# Fitting a helical minibinder to a NifU C-terminal domain

The chemical problem at this site is how to cover a patch of mixed character. Leucines, a tyrosine and a methionine lie among small residues, hydroxyl groups and charges, so a binder has to bury the greasy parts without stranding the polar ones. The target is the NIF system FeS cluster assembly NifU C-terminal domain-containing protein from Cytophagales, and its partner is a 92-residue minibinder.

Target sequence: MLLDHPLLPRIEAALDDLRPYLATDGGNVRVANITAEGVLQLEWEGACGACPMSPMTRAGLEDSVRKAVPEITSVEAK

Starting binder sequence: SNRVARYMREFDENSDDIMRYLIDNADDIDRAIEDILRAIYRVVESLDEFEIVARRIMRQVFVFLVGVLDLDPERVGRIIERHIRKILREHN

Here is the predicted structure of the unmutated complex.
């Protein structure tokens, strides 16, 4: 269950370091799921509801998260 | 506005080239950031559009520089803010 996922507190800490810089129009990034394969699935909140996560943002988030939580293999927008 | 959305889409479509540029110029990131901001200024149609687009693009650049290139967030933030303010001041 995501709520009790053992990696979640460390993932949230890594995201919190970037959240002041990710915010748009009252939105933020939220953890939607962590797959068994270690894929971190994020959900964008904000004005660009139909837009995909930008490639640059995804690359930066992925490397920041993987540096702090090596069990995560990749990051994607859900 | 529709123009801002178009600028953001065009930036995203060129993101691979921009990421390569940042990687290739990591040892002179101050100049690389200025170059990107000047390119934005040449594309937009007003100073108001410049500030909106520049700040949105620089959030993406910030996350990439800190996350992928492991640069210091406070340094990157100061560089970005300095160059945005310089361009706004020069054209006010």
């Amino acid at each position: 269950m995501l709520l009790d996922h053992p990696l979640l507190p460390r993932i949230e800490a890594a995201l919190d370091d970037l959240r002041p810089y990710l915010a748009t129009d009252g939105g933020n990034v939220r953890v939607a799921n962590i797959t068994a394969e270690g894929v971190l699935q994020l959900e964008w909140e904000g004005a660009c509801g139909a837009c995909p996560m930008s490639p640059m943002t995804r690359a930066g988030l992925e490397d920041s998260v993987r540096k702090a939580v090596p069990e995560i293999t990749s990051v994607e927008a859900k | 506005s529709n123009r801002v959305a178009r600028y953001m889409r065009e930036f995203d479509e060129n993101s691979d080239d921009i990421m390569r540029y940042l990687i290739d110029n990591a040892d002179d990131i101050d100049r690389a950031i200025e170059d990107i901001l000047r390119a934005i200024y040449r594309v937009v149609e007003s100073l108001d559009e410049f500030e909106i687009v520049a700040r949105r693009i620089m959030r993406q650049v910030f996350v990439f520089l800190v996350g992928v290139l492991d640069l210091d967030p406070e340094r990157v933030g100061r560089i970005i803010e300095r160059h945005i303010r310089k361009i706004l001041r020069e054209h006010n």

All structures and binding outcomes here are computed, not measured.

At the start, binder helix 3 lies across the target's helical surface, reaching Leu18, Tyr21, Leu22 and the stretch from Ser54 to Lys67. Binder helix 1 meets target Pro55 and Met56. Each round mutates the working design, meaning the best so far, and is compared with it.

## Round 1: Q60V/V66A

On binder helix 3, Gln60 hydrogen-bonds to target Ser54 and touches Met56, while Val66 rests against target Leu18. Incorporating Q60V/V66A is predicted to reduce affinity.

The variant cannot be placed reliably on the target. Valine cannot make the side-chain hydrogen bond and alanine offers less nonpolar surface, so either could be responsible. The starting design stays.

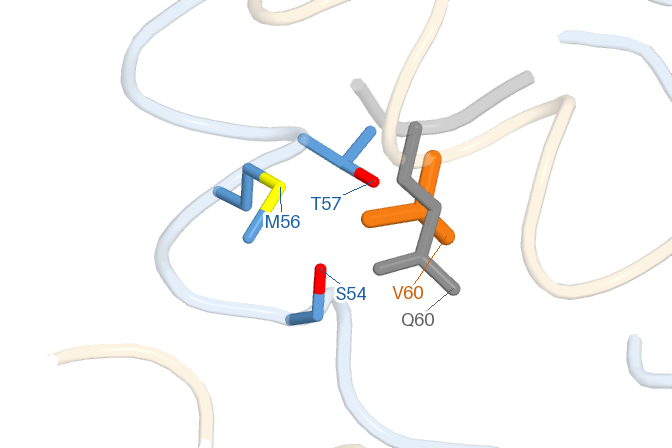
Q60V, with the old side chain in gray, the new one in orange, and target Ser54, Met56 and Thr57 in blue. Dashes in these pictures mark polar contacts in a single prediction; a bond that most other predictions lack is treated as absent in the text.

## Round 2: F11W/V68H

Binder Phe11, on helix 1, touches target Met56, and binder Val68, on helix 3, meets target Ala59 and Asp63. F11W/V68H is probably indistinguishable from the working design in predicted affinity.

Trp11 keeps the Met56 contact, while His68 only grazes target Ala59, Gly60, Asp63 and Lys67. The pair seems tolerated, though opposing effects could be cancelling, and it is not carried forward.

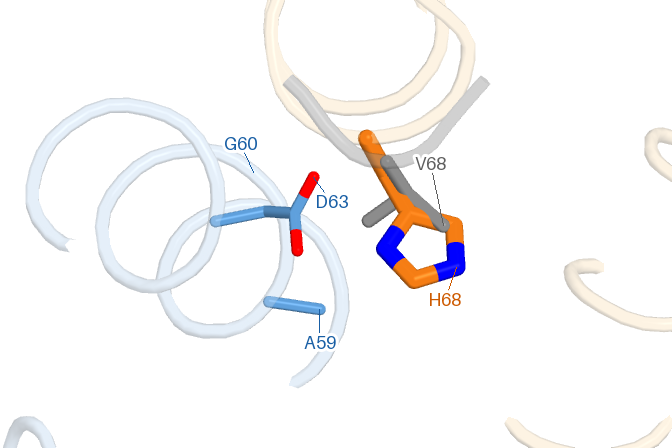
V68H beside target Ala59, Gly60 and Asp63.

## Round 3: G67K

Binder Gly67, on helix 3, skims target Gly60, Asp63 and Ser64. G67K is predicted to strongly disfavor complex formation.

No dependable binding geometry emerges. The helices approach closely here, so a long, charged side chain probably has nowhere to go. Glycine stays.

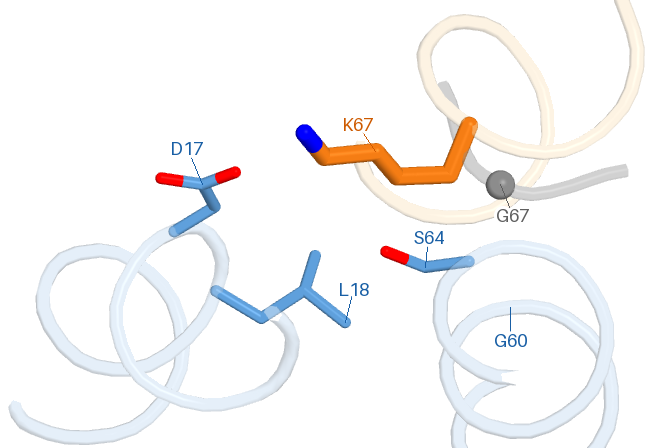
G67K with target Asp17, Leu18, Gly60 and Ser64.

## Round 4: M19L

Binder Met19 reaches from helix 1 to target Met56. Predicted affinity for the M19L variant goes down sharply.

The modelled complex is too uncertain to read. Leucine is also hydrophobic, so shape is the likelier issue: its branched end may not fit where a slender, flexible methionine can. The mutation is dropped.

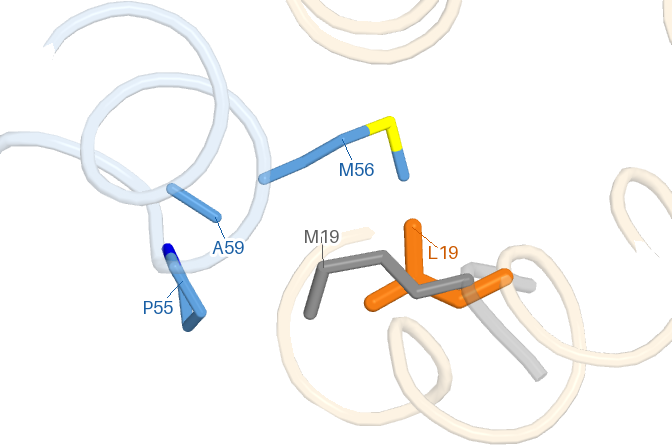
M19L near target Pro55, Met56 and Ala59.

## Round 5: Q60H/G67V

Binder Gln60 contacts target Ser54 and Met56, and binder Gly67 lies lightly over target Gly60, Asp63 and Ser64. For the Q60H/G67V variant, computed affinity falls relative to the working design.

His60 touches Ser54 and hydrogen-bonds to target Thr57, while Val67 meets target Leu18 and Gly60. Binder Asp12 and Arg59 pick up target Pro55 and Asp25, respectively. However, binder Val63 loses target Gly60, and binder Val68 loses Ala59 and Asp63. The new valine may wedge the helices apart, though this pair cannot establish that. Neither mutation is kept.

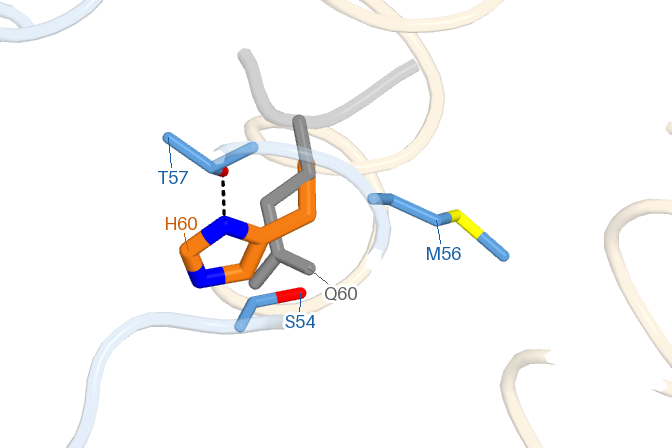
Q60H with target Ser54, Met56 and Thr57.

## Round 6: Q60F

Binder Gln60 supplies both a hydrogen bond to target Ser54 and contact with Ser54 and Met56. Incorporating Q60F is expected to reduce affinity.

Phe60 still touches both residues, but the hydrogen bond is gone. That suggests the polar group contributes something bulk cannot replace, and glutamine remains.

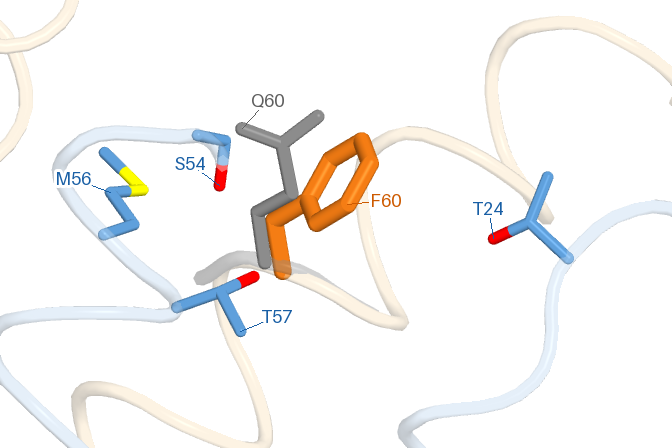
Q60F among target Thr24, Ser54, Met56 and Thr57.

## Round 7: Q60L/F64T

Binder Gln60 bonds to target Ser54, and one turn along, Phe64 covers target Met56 and Ala59. By prediction, Q60L/F64T is probably much looser than the working design.

There is no trustworthy pose to inspect. Losing a hydrogen bond and a broad aromatic surface could both hurt, and their shares cannot be separated. The pair is discarded.

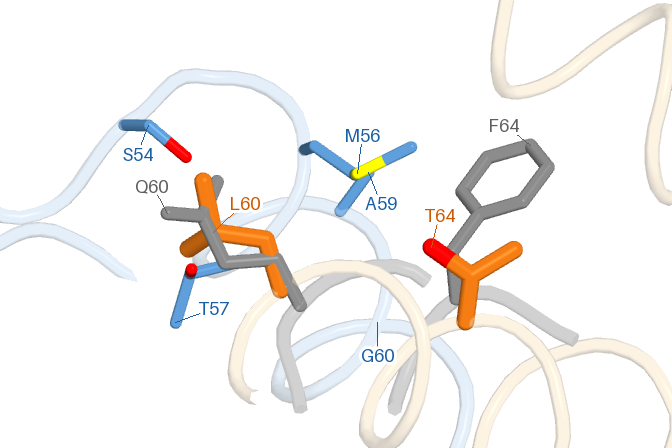
Q60L/F64T with target Ser54, Met56, Thr57, Ala59 and Gly60.

## Round 8: D12L/G67H

Binder Asp12, on helix 1, just brushes target Ser54, as binder Gly67 does target Gly60, Asp63 and Ser64. In the prediction, D12L/G67H likely disfavors complex formation.

The binder's placement is unresolved. Crowding by the histidine ring would agree with the other substitutions at Gly67, but Leu12 may also contribute. The working design is unchanged.

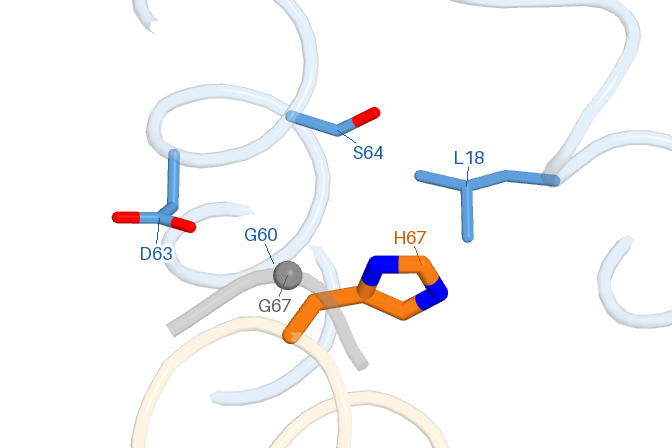
G67H facing target Leu18, Gly60, Asp63 and Ser64.

## Round 9: L22F/V63I

The binder's Leu22, on helix 1, hardly reaches target Met56. Its Val63, on helix 3, sits against the target's Leu22, Thr57 and Gly60. Predicted affinity for the L22F/V63I variant goes up.

Phe22 now rests on Met56, and Ile63 keeps valine's partners while adding target Leu61. Both larger side chains plausibly fill spare space, so neither gets the credit alone. This variant becomes the working design.

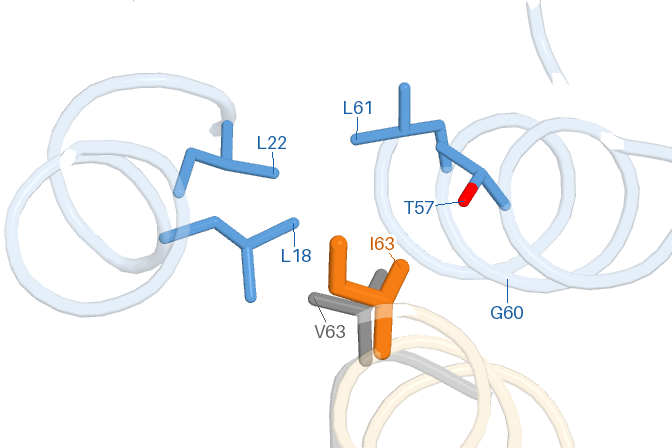
V63I among target Leu18, Leu22, Thr57, Gly60 and Leu61.

## Round 10: M19F

Binder Met19 still lies against target Met56. For the M19F variant, modelled affinity falls steeply relative to the working design.

No reliable arrangement is found. A rigid ring and a branched leucine both fare badly here, which suggests that the position needs methionine's shape and flexibility. Met19 is retained.

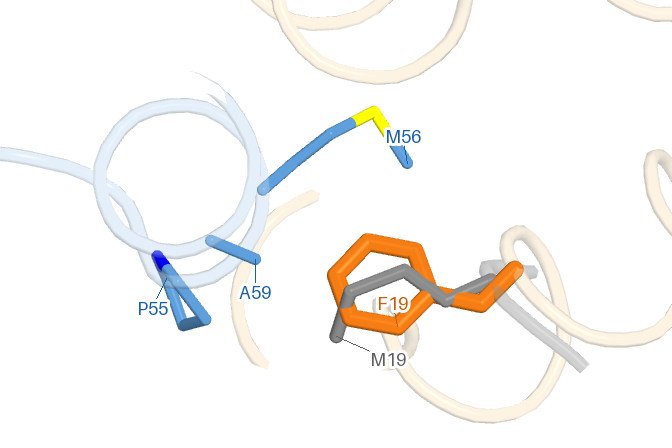
M19F beside target Pro55, Met56 and Ala59.

## Round 11: F11R/D12A

On binder helix 1, Phe11 contacts target Met56, and Asp12 grazes target Ser54 and Pro55. Incorporating F11R/D12A is predicted to weaken binding.

Neither new residue holds a consistent target contact. Binder Phe22 also loses Met56, although binder Met19 gains Pro55 and binder Gln60 gains Met56. Thinner aromatic cover around the target methionine may explain the decline, but the alanine's part is unknown. Both mutations are dropped.

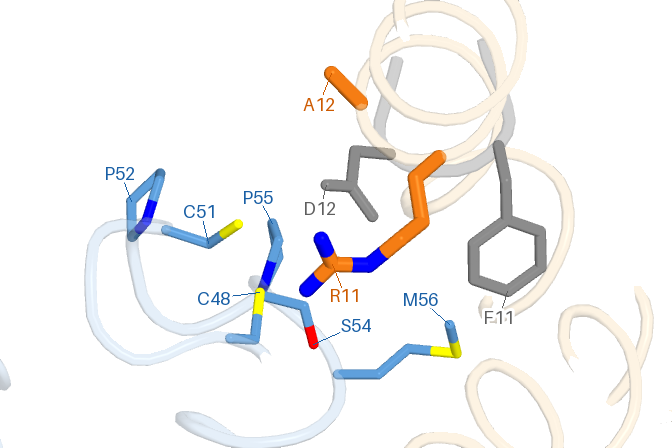
F11R/D12A with target Cys48, Cys51, Pro52, Ser54, Pro55 and Met56.

## Round 12: V68N

Binder Val68 leans on target Ala59 and Asp63. V68N comes out as probably looser than the working design in computed affinity.

Asn68 keeps only Asp63, and binder Ile63 loses target Leu61. A small amide may seat this end of the helix less well. Histidine was tolerated alongside F11W, so polarity alone is an incomplete explanation. Valine stays.

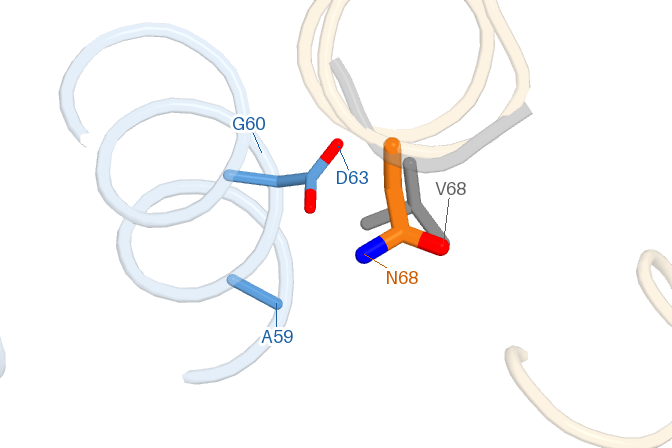
V68N next to target Ala59, Gly60 and Asp63.

## Round 13: Q60H

In the working design, binder Gln60 touches target Ser54 and hydrogen-bonds to it. Q60H is predicted to leave complex formation essentially unaffected.

His60 stays against Ser54 but bonds to target Thr57 instead. One polar interaction apparently replaces another, an option phenylalanine lacks. With no clear gain, glutamine is kept.

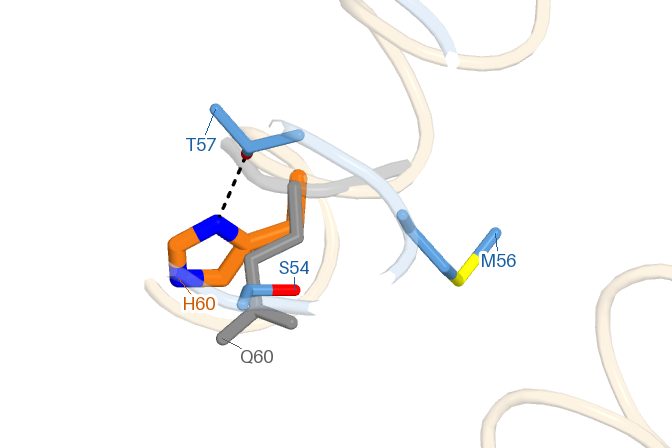
Q60H alongside target Ser54, Met56 and Thr57.

## Round 14: F62L

Binder Phe62, on helix 3, lies against target Tyr21. Predicted affinity for the F62L variant goes up substantially.

Leu62 keeps the Tyr21 contact, and neighboring Ile63 now also reaches target Leu18 and Tyr21. The smaller side chain probably lets the helix settle where the ring held it off, so the new contacts appear one residue away from the mutation. F62L joins L22F/V63I in the working design.

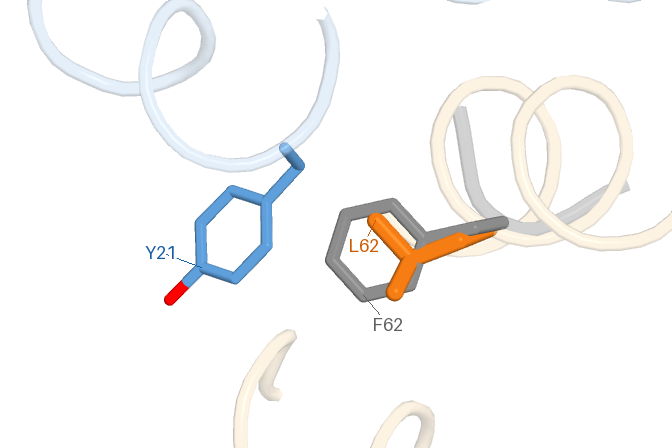
F62L beside target Tyr21.

## Round 15: Q60H/G67V

Binder Gln60 bonds to target Ser54 and touches Met56, while binder Gly67 now makes a backbone hydrogen bond to target Lys67. For the Q60H/G67V variant, expected affinity falls far below that of the working design.

His60 touches Ser54 and bonds to target Thr57, and binder Asp12 gains target Pro55. Val67 keeps the backbone bond and meets target Leu18, Gly60, Asp63 and Ser64. Yet binder Ile63 loses target Leu18, Leu22 and Gly60. The valine seems to gain its contacts at the expense of more valuable ones a turn away. The pair is not adopted.

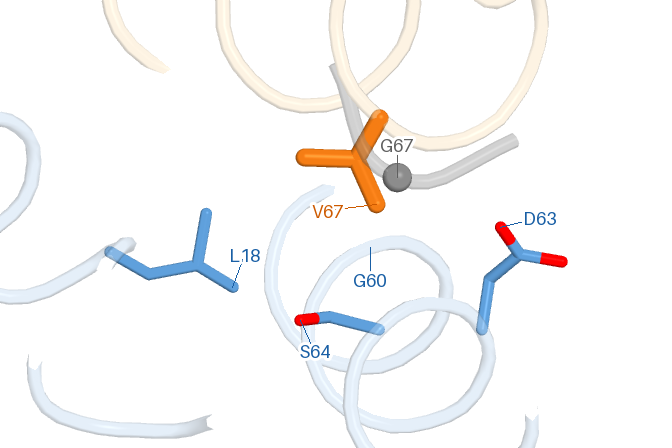
G67V with target Leu18, Gly60, Asp63 and Ser64.

## Round 16: Q60H

Here only binder Gln60, the partner of target Ser54 and Met56, changes. Incorporating Q60H is not expected to alter affinity appreciably.

His60 again touches Ser54 and bonds to target Thr57, and binder Asp12 gains target Pro55. Since histidine alone is neutral in this same background, the previous round's large loss points to the addition of G67V. Gln60 remains.

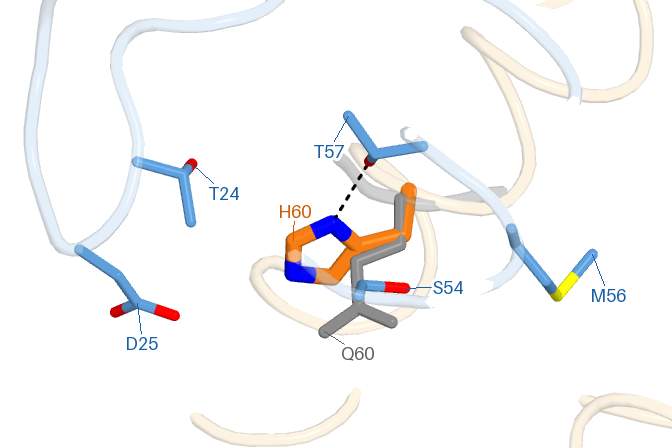
Q60H among target Thr24, Asp25, Ser54, Met56 and Thr57.

## The resulting design: L22F/F62L/V63I

The best design overall carries L22F/F62L/V63I. Its predicted binding is far better than that of the start, and its interface is modelled with confidence.

Final binder sequence: SNRVARYMREFDENSDDIMRYFIDNADDIDRAIEDILRAIYRVVESLDEFEIVARRIMRQVLIFLVGVLDLDPERVGRIIERHIRKILREHN

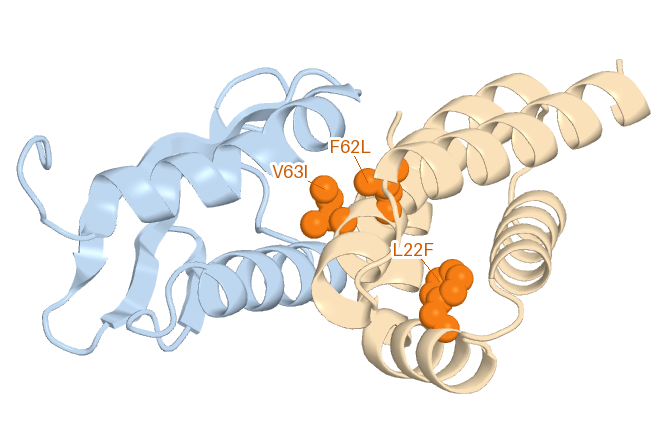
The whole final complex, with the target in pale blue, the binder in pale orange and the L22F/F62L/V63I side chains as orange spheres.

## What this target wants from a binder

The predictions favor a closely seated helix 3 with aliphatic side chains at its center. Leucine suits binder position 62 better than phenylalanine, and beside it Ile63 spans target Leu18, Tyr21, Leu22, Thr57, Gly60 and Leu61. Binder Val66 and Val68 extend the contact to target Leu18 and Ala59, respectively, and binder Pro73 adds to the cover on Tyr21.

They also favor a hydrophobic enclosure for target Met56, formed by binder Ile18, Met19, Val61 and Phe64, with flexible methionine preferred at 19. Binder Phe22 arrived together with Ile63 but is not among the final contacts, so its own value is uncertain.

At the polar margins, binder position 60 does best with a hydrogen-bonding side chain, either glutamine or histidine. Binder Arg59 and Asp70 form modelled salt bridges with target Asp25 and Lys67, respectively, though no mutation tests them.

The predictions argue against leucine or phenylalanine at binder position 19, a nonpolar residue at 60 and asparagine at 68. Giving up the aromatic at 11 or 64 also looks risky, on the evidence of paired mutations only. Position 67 is best left as glycine: every variant with a side chain there is predicted to bind more weakly, even when that side chain makes new contacts.